Scientist: The target is a PIN domain-containing protein, possibly just one domain of it, and the binder is a 70-residue minibinder.

The target sequence is MKLDISYKPNYFLYAQLIIRHIENYVSKHPDAENAIFDLRDIYELFRQDKASSTTNLDGILNIADEYKVETLNGDKKLISKYAINVADNSLLIDFDPDALQAIKAGKKIIVPDATITE

The starting binder is HLSPEEREVLQQHIDNARIIRMKWEDFFEDLATGASGASREEYIREFEFLIELLENHLKQFRAFLRALAQ

Backbone model:
Amino acid sequence: MKLDISYKPNYFLYAQLIIRHIENYVSKHPDAENAIFDLRDIYELFRQDKASSTTNLDGILNIADEYKVETLNGDKKLISKYAINVADNSLLIDFDPDALQAIKAGKKIIVPDATITE
Amino acid sequence: HLSPEEREVLQQHIDNARIIRMKWEDFFEDLATGASGASREEYIREFEFLIELLENHLKQFRAFLRALAQ
Repeated sequence: MKLDISYKPNYFLYAQLIIRHIENYVSKHPDAENAIFDLRDIYELFRQDKASSTTNLDGILNIADEYKVETLNGDKKLISKYAINVADNSLLIDFDPDALQAIKAGKKIIVPDATITE
Repeated sequence: HLSPEEREVLQQHIDNARIIRMKWEDFFEDLATGASGASREEYIREFEFLIELLENHLKQFRAFLRALAQ
């Protein structure tokens, strides 16, 4: 079995940490349909200083973007849209309304099938 | 006798284990002190998340070890 050179197990963990951070945010802001996170707080989830980090946040967000929630309207991506605003040092995330409702109803987030399972 | 690519992936698994351990340590400190002010349900959800992190890590690490054994 060959390892895919694009495989990065730490990025998969980091995506899980971002998704948990979103869950916590939604729990504390039940009416929120979006979030703006400081990038330094995001890198702190990874135990990294943003200024010195070589971690590619785009690669991590590509994984996080594939997380879904089972809703009454089928599986929906939790993150409907995201953008990294370098000038403001921020991560902007829009949530899918159906996914938000499903999470509040106790539905679990579906982890994407990573390329590492084989 | 590991290739450079295999050593890099192994190191990432080791780094992930360290991060997960630090998250468990922080959580246990919060349980002991109550510093976060979390409710019982919030503590249970955090336990479940930390267990999920560990389960995913072990699954990925075992898959990597099986790939090395080929």

Where do they meet?

Colleague: The target offers a largely nonpolar helical surface around Pro9, Phe12, Leu13 and Leu17, along with polar Asn10 and Gln16 and positively charged Arg20 and Arg47. The binder lays two helices against it. None of these binders has been made or assayed, so structures and outcomes alike are computed.

Scientist: What do Arg45Pro and Glu46Lys do in the binder's second helix?

Colleague: The mutant scores below the starting design, which remains the reference, meaning the best design so far. Binder Arg45 loses its salt bridge to target Glu23, and binder Glu46 loses its own to target Arg20. Proline may also strain the helix, and lysine brings a positive charge toward that arginine, so either change could be responsible.

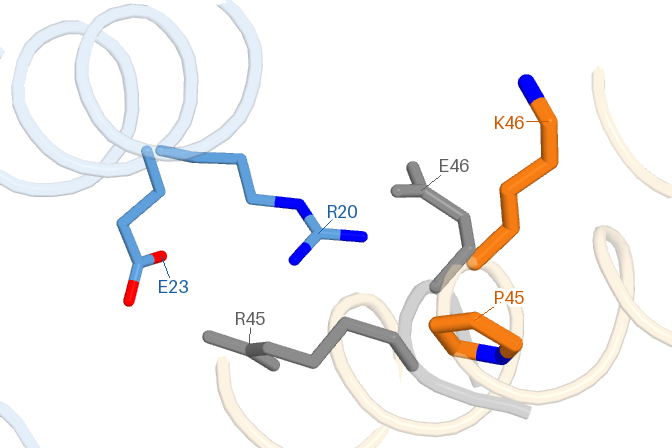
Arg45Pro and Glu46Lys are shown with target Arg20 and Glu23, with old side chains gray, new ones orange and target residues blue. Dashes in these pictures mark polar contacts in a single prediction; the discussion ignores those that don't recur across predictions.

Scientist: And Phe64Ser, later in that helix?

Colleague: It is predicted to be neutral, and the reference stands. The phenylalanine has no consistent contact here, and serine only grazes target Leu3 and Tyr7. Elsewhere, the binder gains packing on target Leu3 and loses some on Phe12, which may balance out.

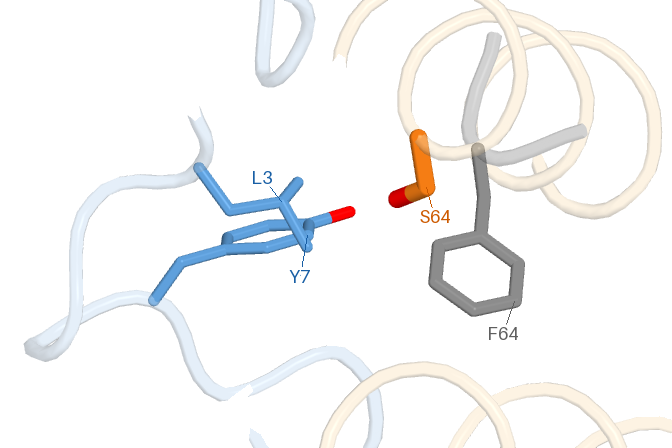
Phe64Ser is shown with target Leu3 and Tyr7.

Scientist: What about Asn16Ser with Phe49Tyr, one in each helix?

Colleague: The calculation disfavors the pair. The shorter serine gives up asparagine's hydrogen bond to the backbone of target Pro9 and its packing on Asn10 and Leu13. Tyrosine stays against target Arg20 but leaves Leu17, perhaps because its hydroxyl suits that nonpolar spot poorly. The two effects cannot be separated.

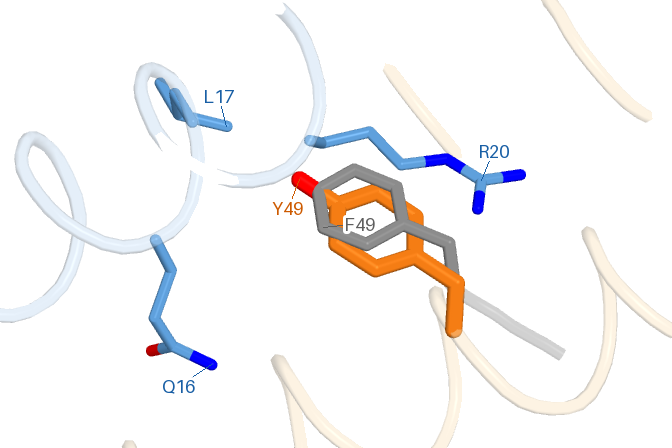
Phe49Tyr is shown with target Gln16, Leu17 and Arg20.

Scientist: How do Glu52Gln and Gln70Asp fare?

Colleague: They score level with the reference and are not kept. Binder position 52, in the second helix, only brushes target Gln16 and Val111, charged or not. At the binder's tail, aspartate just reaches target Met1, where glutamine has no lasting contact.

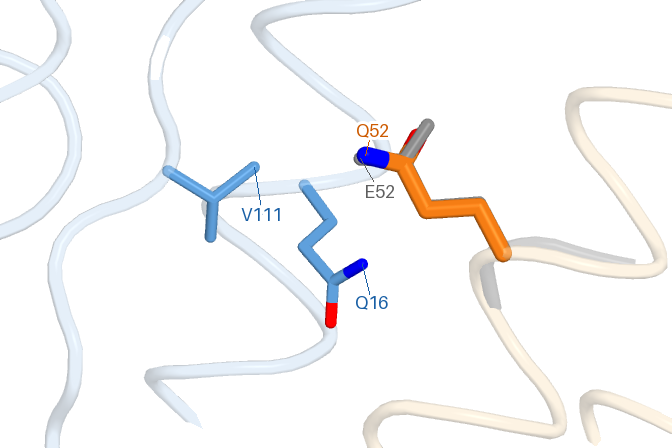
Glu52Gln appears beside target Gln16 and Val111.

Scientist: And Gln70Ile alone?

Colleague: That is predicted to be neutral too, so glutamine stays. Neither side chain settles against the target, which probably leaves a hydrophobic group nothing to cover.

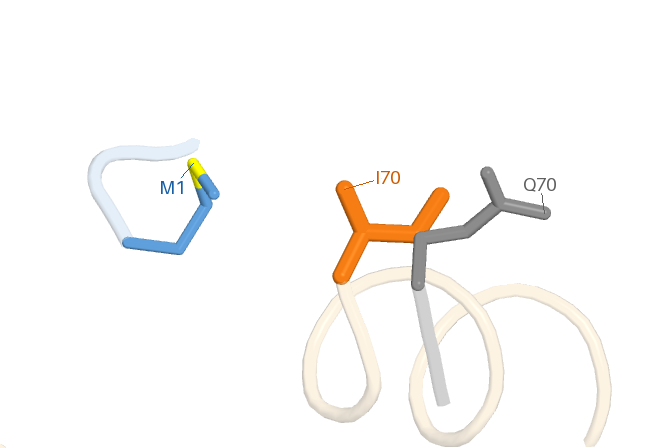
Gln70Ile is drawn with target Met1.

Scientist: What happens with Gln12His in the first helix?

Colleague: It is predicted to be deleterious. Histidine still rests on target Pro9 and Asn10 but lacks glutamine's hydrogen bond to the Asn10 backbone. A rigid ring may adapt to this spot less well than a flexible amide.

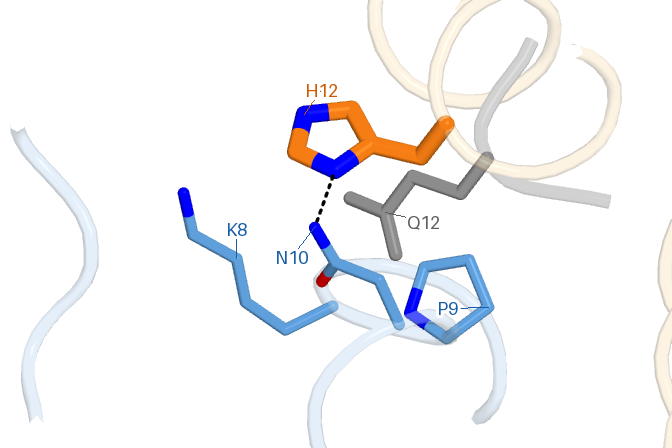
Gln12His is shown with target Lys8, Pro9 and Asn10.

Scientist: Suppose Asn16Ser is paired with Lys23Glu, also in the first helix?

Colleague: This mutant scores above the reference and replaces it. Binder Lys23 hydrogen-bonds to the backbone of target Leu45, but puts a positive charge near target Arg47. Glutamate keeps the packing on target Leu17 and forms salt bridges with both Arg20 and Arg47. Serine again loses asparagine's backbone hydrogen bond, so turning repulsion into attraction is a plausible explanation, though neither change is isolated.

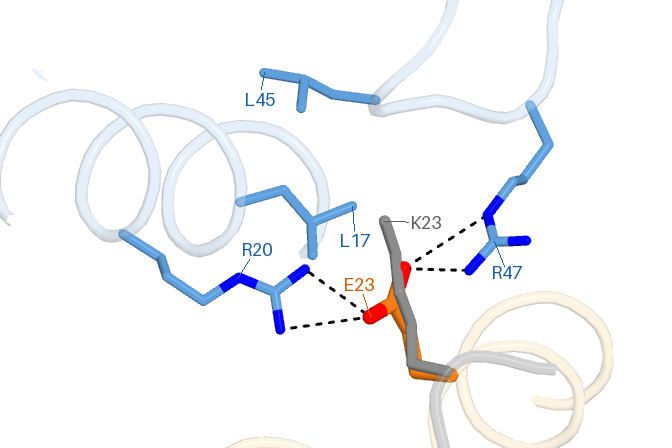
Lys23Glu is shown among target Leu17, Arg20, Leu45 and Arg47.

Scientist: From there, what do Asn56Val and Phe64Val do in the second helix?

Colleague: They score far below the reference. Binder Asn56 hydrogen-bonds to target Gln16 and lies against Phe12 and Ala114. Valine touches target Phe12 and Gln16 but cannot make that bond. Binder Phe64 now rests on target Met1, whereas its replacement only skims Leu3. Both losses may matter, as may valine's modest tendency to form helices.

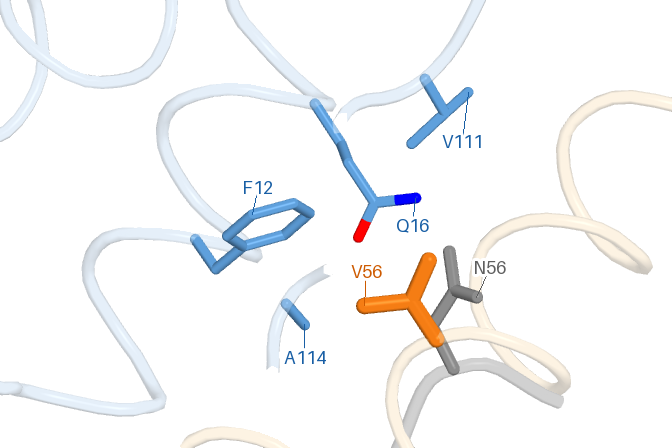
Asn56Val is shown with target Phe12, Gln16, Val111 and Ala114.

Scientist: What about reversing a charge with Glu52Arg?

Colleague: The calculation is indifferent, and the reference holds. Like glutamate, arginine only brushes target Gln16. Some contacts disappear elsewhere, including the salt bridge from binder Lys59 to target Asp113, without evident cost.

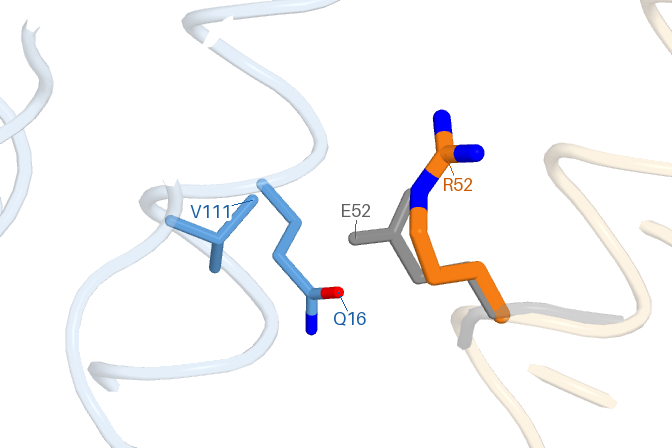
Glu52Arg appears beside target Gln16 and Val111.

Scientist: And Gln12Tyr?

Colleague: It is disfavored. Both side chains lie against target Lys8, Pro9 and Asn10, while other binder residues lose contact with target Met1, Leu3 and Asp113. This reference already lacks the glutamine's backbone hydrogen bond, so losing it cannot be the cause. A poorly accommodated ring would fit both this result and the histidine one.

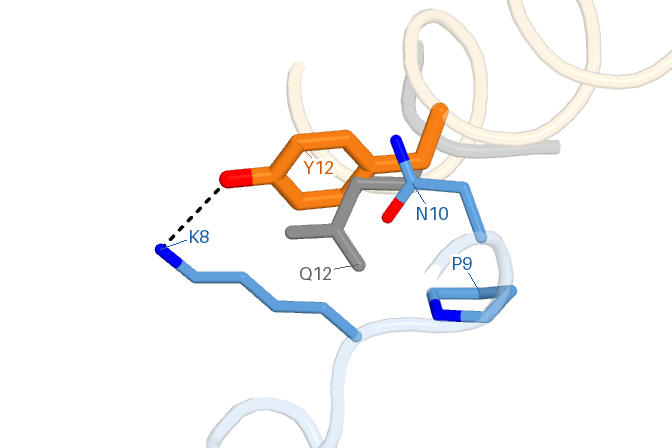
Gln12Tyr is shown with target Lys8, Pro9 and Asn10.

Scientist: How about His13Phe with Met22Gly, both in the first helix?

Colleague: Together they are predicted to be deleterious. Phenylalanine sits on target Pro9 just as histidine does, but glycine loses most of methionine's contact with target Arg47. That loss and glycine's tendency to loosen helices are possible causes, though the phenylalanine may contribute.

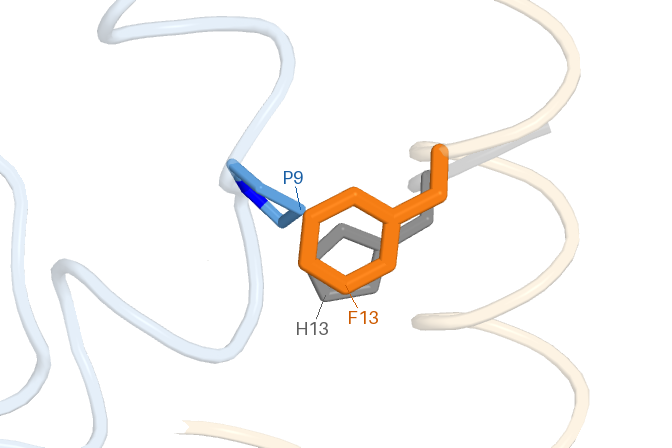
His13Phe is drawn with target Pro9.

Scientist: What does Glu55Arg do in the second helix?

Colleague: It is predicted to be beneficial, and the mutant becomes the reference. Neither residue makes a persistent contact with the target, so the contacts do not explain the gain. An effect on the binder's own charge balance is conceivable.

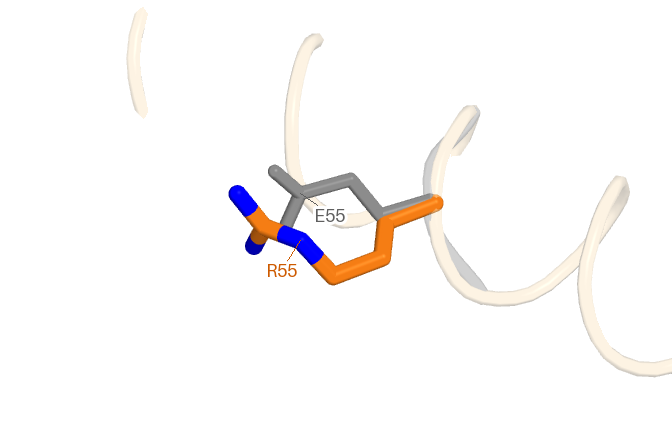
Glu55Arg is shown with no target residue close enough to draw.

Scientist: And Leu53Met, nearby?

Colleague: That scores below the reference. Both side chains pack against target Leu13 and Gln16, and the only contact lost is between binder Glu6 and target Met1. Branched leucine may fit this surface better than flexible methionine, but the contacts do not settle it.

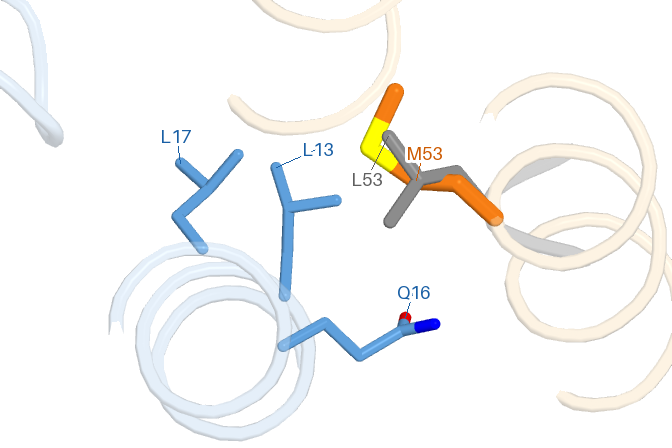
Leu53Met is shown with target Leu13, Gln16 and Leu17.

Scientist: What of Arg21Glu in the first helix with Ala35Glu in the loop?

Colleague: The pair is disfavored by the calculation. Neither position engages the target before or after, so the contacts offer no explanation. The added negative charge might disturb the binder itself.

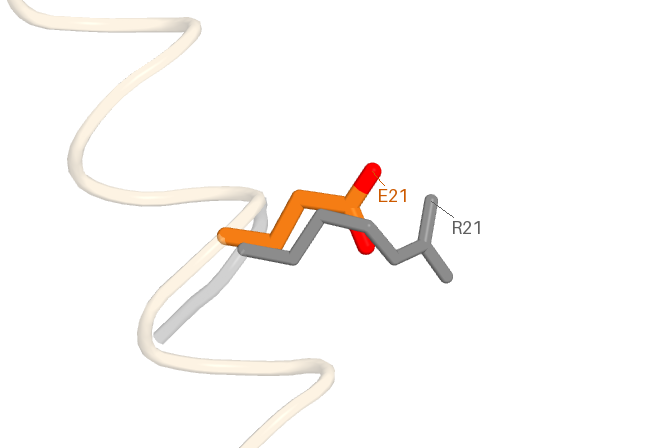
Arg21Glu is shown without target residues, as none lies close enough.

Scientist: How do Glu5Ala and Phe49Leu compare?

Colleague: They are predicted to be strongly deleterious. Near the binder's start, alanine packs on target Met1, where glutamate only grazes Leu3 and Ile5. Binder Phe49 spans target Gln16, Leu17 and Arg20, while leucine retains only Arg20. Binder contacts with target Ala114 and Thr115 also drop away. Both tyrosine and leucine lose target Leu17, suggesting that phenylalanine fits particularly well, although each comes with another change.

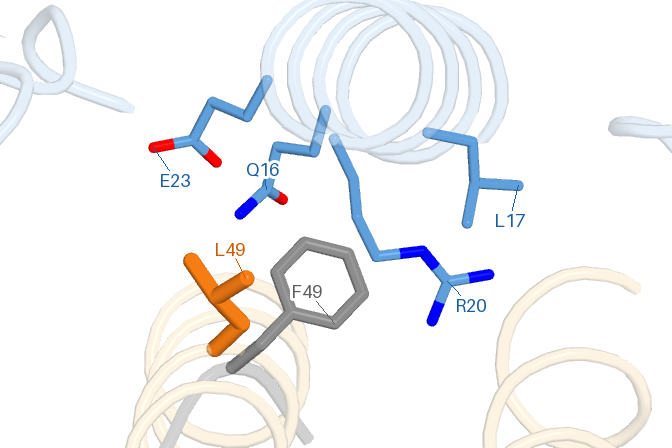
Phe49Leu is shown with target Gln16, Leu17, Arg20 and Glu23.

Scientist: And Ser16Ala with Lys59Arg?

Colleague: The mutant scores below the reference. Alanine packs on target Asn10 and Leu13, which serine hardly reaches. In the second helix, however, arginine loses lysine's salt bridge to target Asp113 and its contact with Thr115, and merely brushes Ile116. This may be the cost, since equal charge does not guarantee equal geometry.

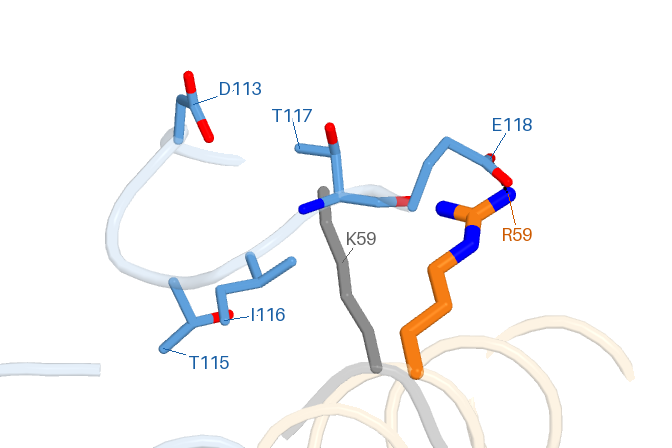
Lys59Arg is shown with target residues including Asp113, Thr115 and Ile116.

Scientist: What about Val9Ile with Ser16Asn in the first helix?

Colleague: The calculation favors them, and both enter the reference. Isoleucine lies against target Leu3, as valine does. The restored asparagine regains its hydrogen bond to the backbone of target Pro9 and its packing on Asn10 and Leu13. Binder Arg18 also gains a hydrogen bond to the backbone of target Arg47. The amide's reach may help, but so may isoleucine's extra bulk.

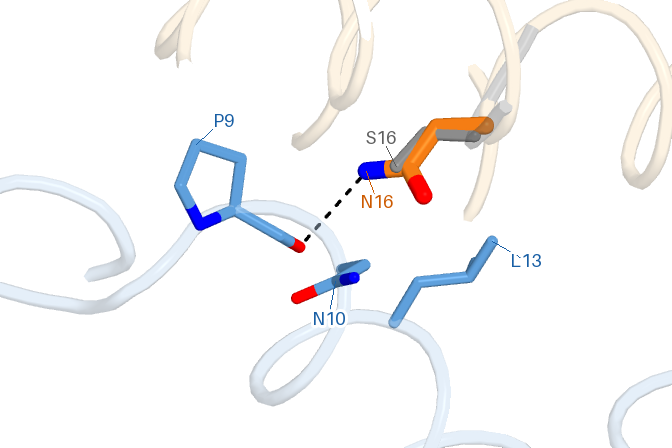
Ser16Asn is shown with target Pro9, Asn10 and Leu13.

Scientist: And Glu52Pro with Ala67Val in the second helix?

Colleague: They are predicted to be neutral and are not adopted. Proline, like glutamate, scarcely meets target Gln16, and it seems tolerated despite its usual cost in a helix. Valine packs on target Lys2 and Leu3, which alanine only skims, so a gain could be masking a loss.

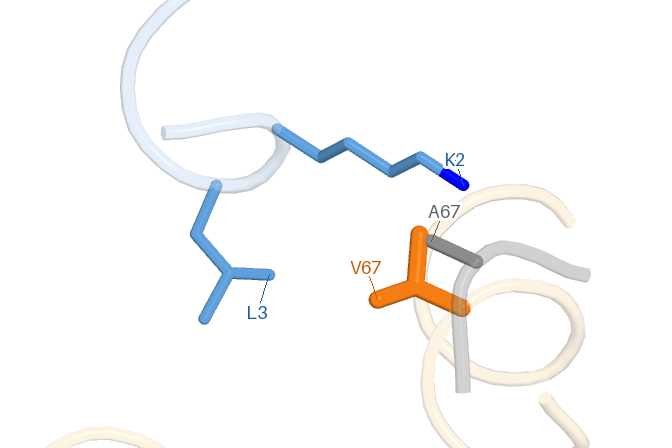
Ala67Val appears beside target Lys2 and Leu3.

Scientist: Which design is best overall?

Colleague: It is the one carrying Val9Ile, Lys23Glu and Glu55Arg, with binder Asn16 restored. It scores far above the start, and its interface is predicted with confidence.

Its sequence is HLSPEEREILQQHIDNARIIRMEWEDFFEDLATGASGASREEYIREFEFLIELLRNHLKQFRAFLRALAQ

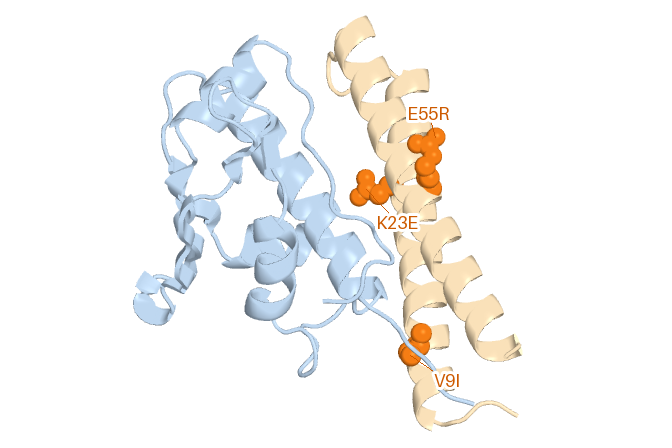
The whole final complex is shown with the target pale blue, the binder pale orange and side chains that differ from the start as orange spheres.

Scientist: So what does this target want from a binder?

Colleague: The predictions favor acidic side chains facing the target's arginines: binder Glu23 bridges Arg20 and Arg47, with binder Glu46 on the former and Asp26 on the latter. They favor hydrophobic binder residues Ile19, Phe49 and Leu53 over target Leu13 and Leu17, with binder Ile9 on target Leu3 and binder Met22 along target Arg47. The preferred design also keeps binder amides Gln12 and Asn16 for the target backbone at Asn10 and Pro9, binder Asn56 beside target Phe12, and binder Lys59 for target Asp113. Binder Arg55 is favored for reasons the contacts do not reveal, while positions 52 and 70 appear tolerant.

Single changes argue against histidine or tyrosine at binder position 12 and methionine at 53. Less certainly, because the changes come in pairs, the predictions disfavor replacing binder Phe49, Asn56 or Lys59, putting glycine at 22 or proline at 45, and pointing lysine toward the target's arginines.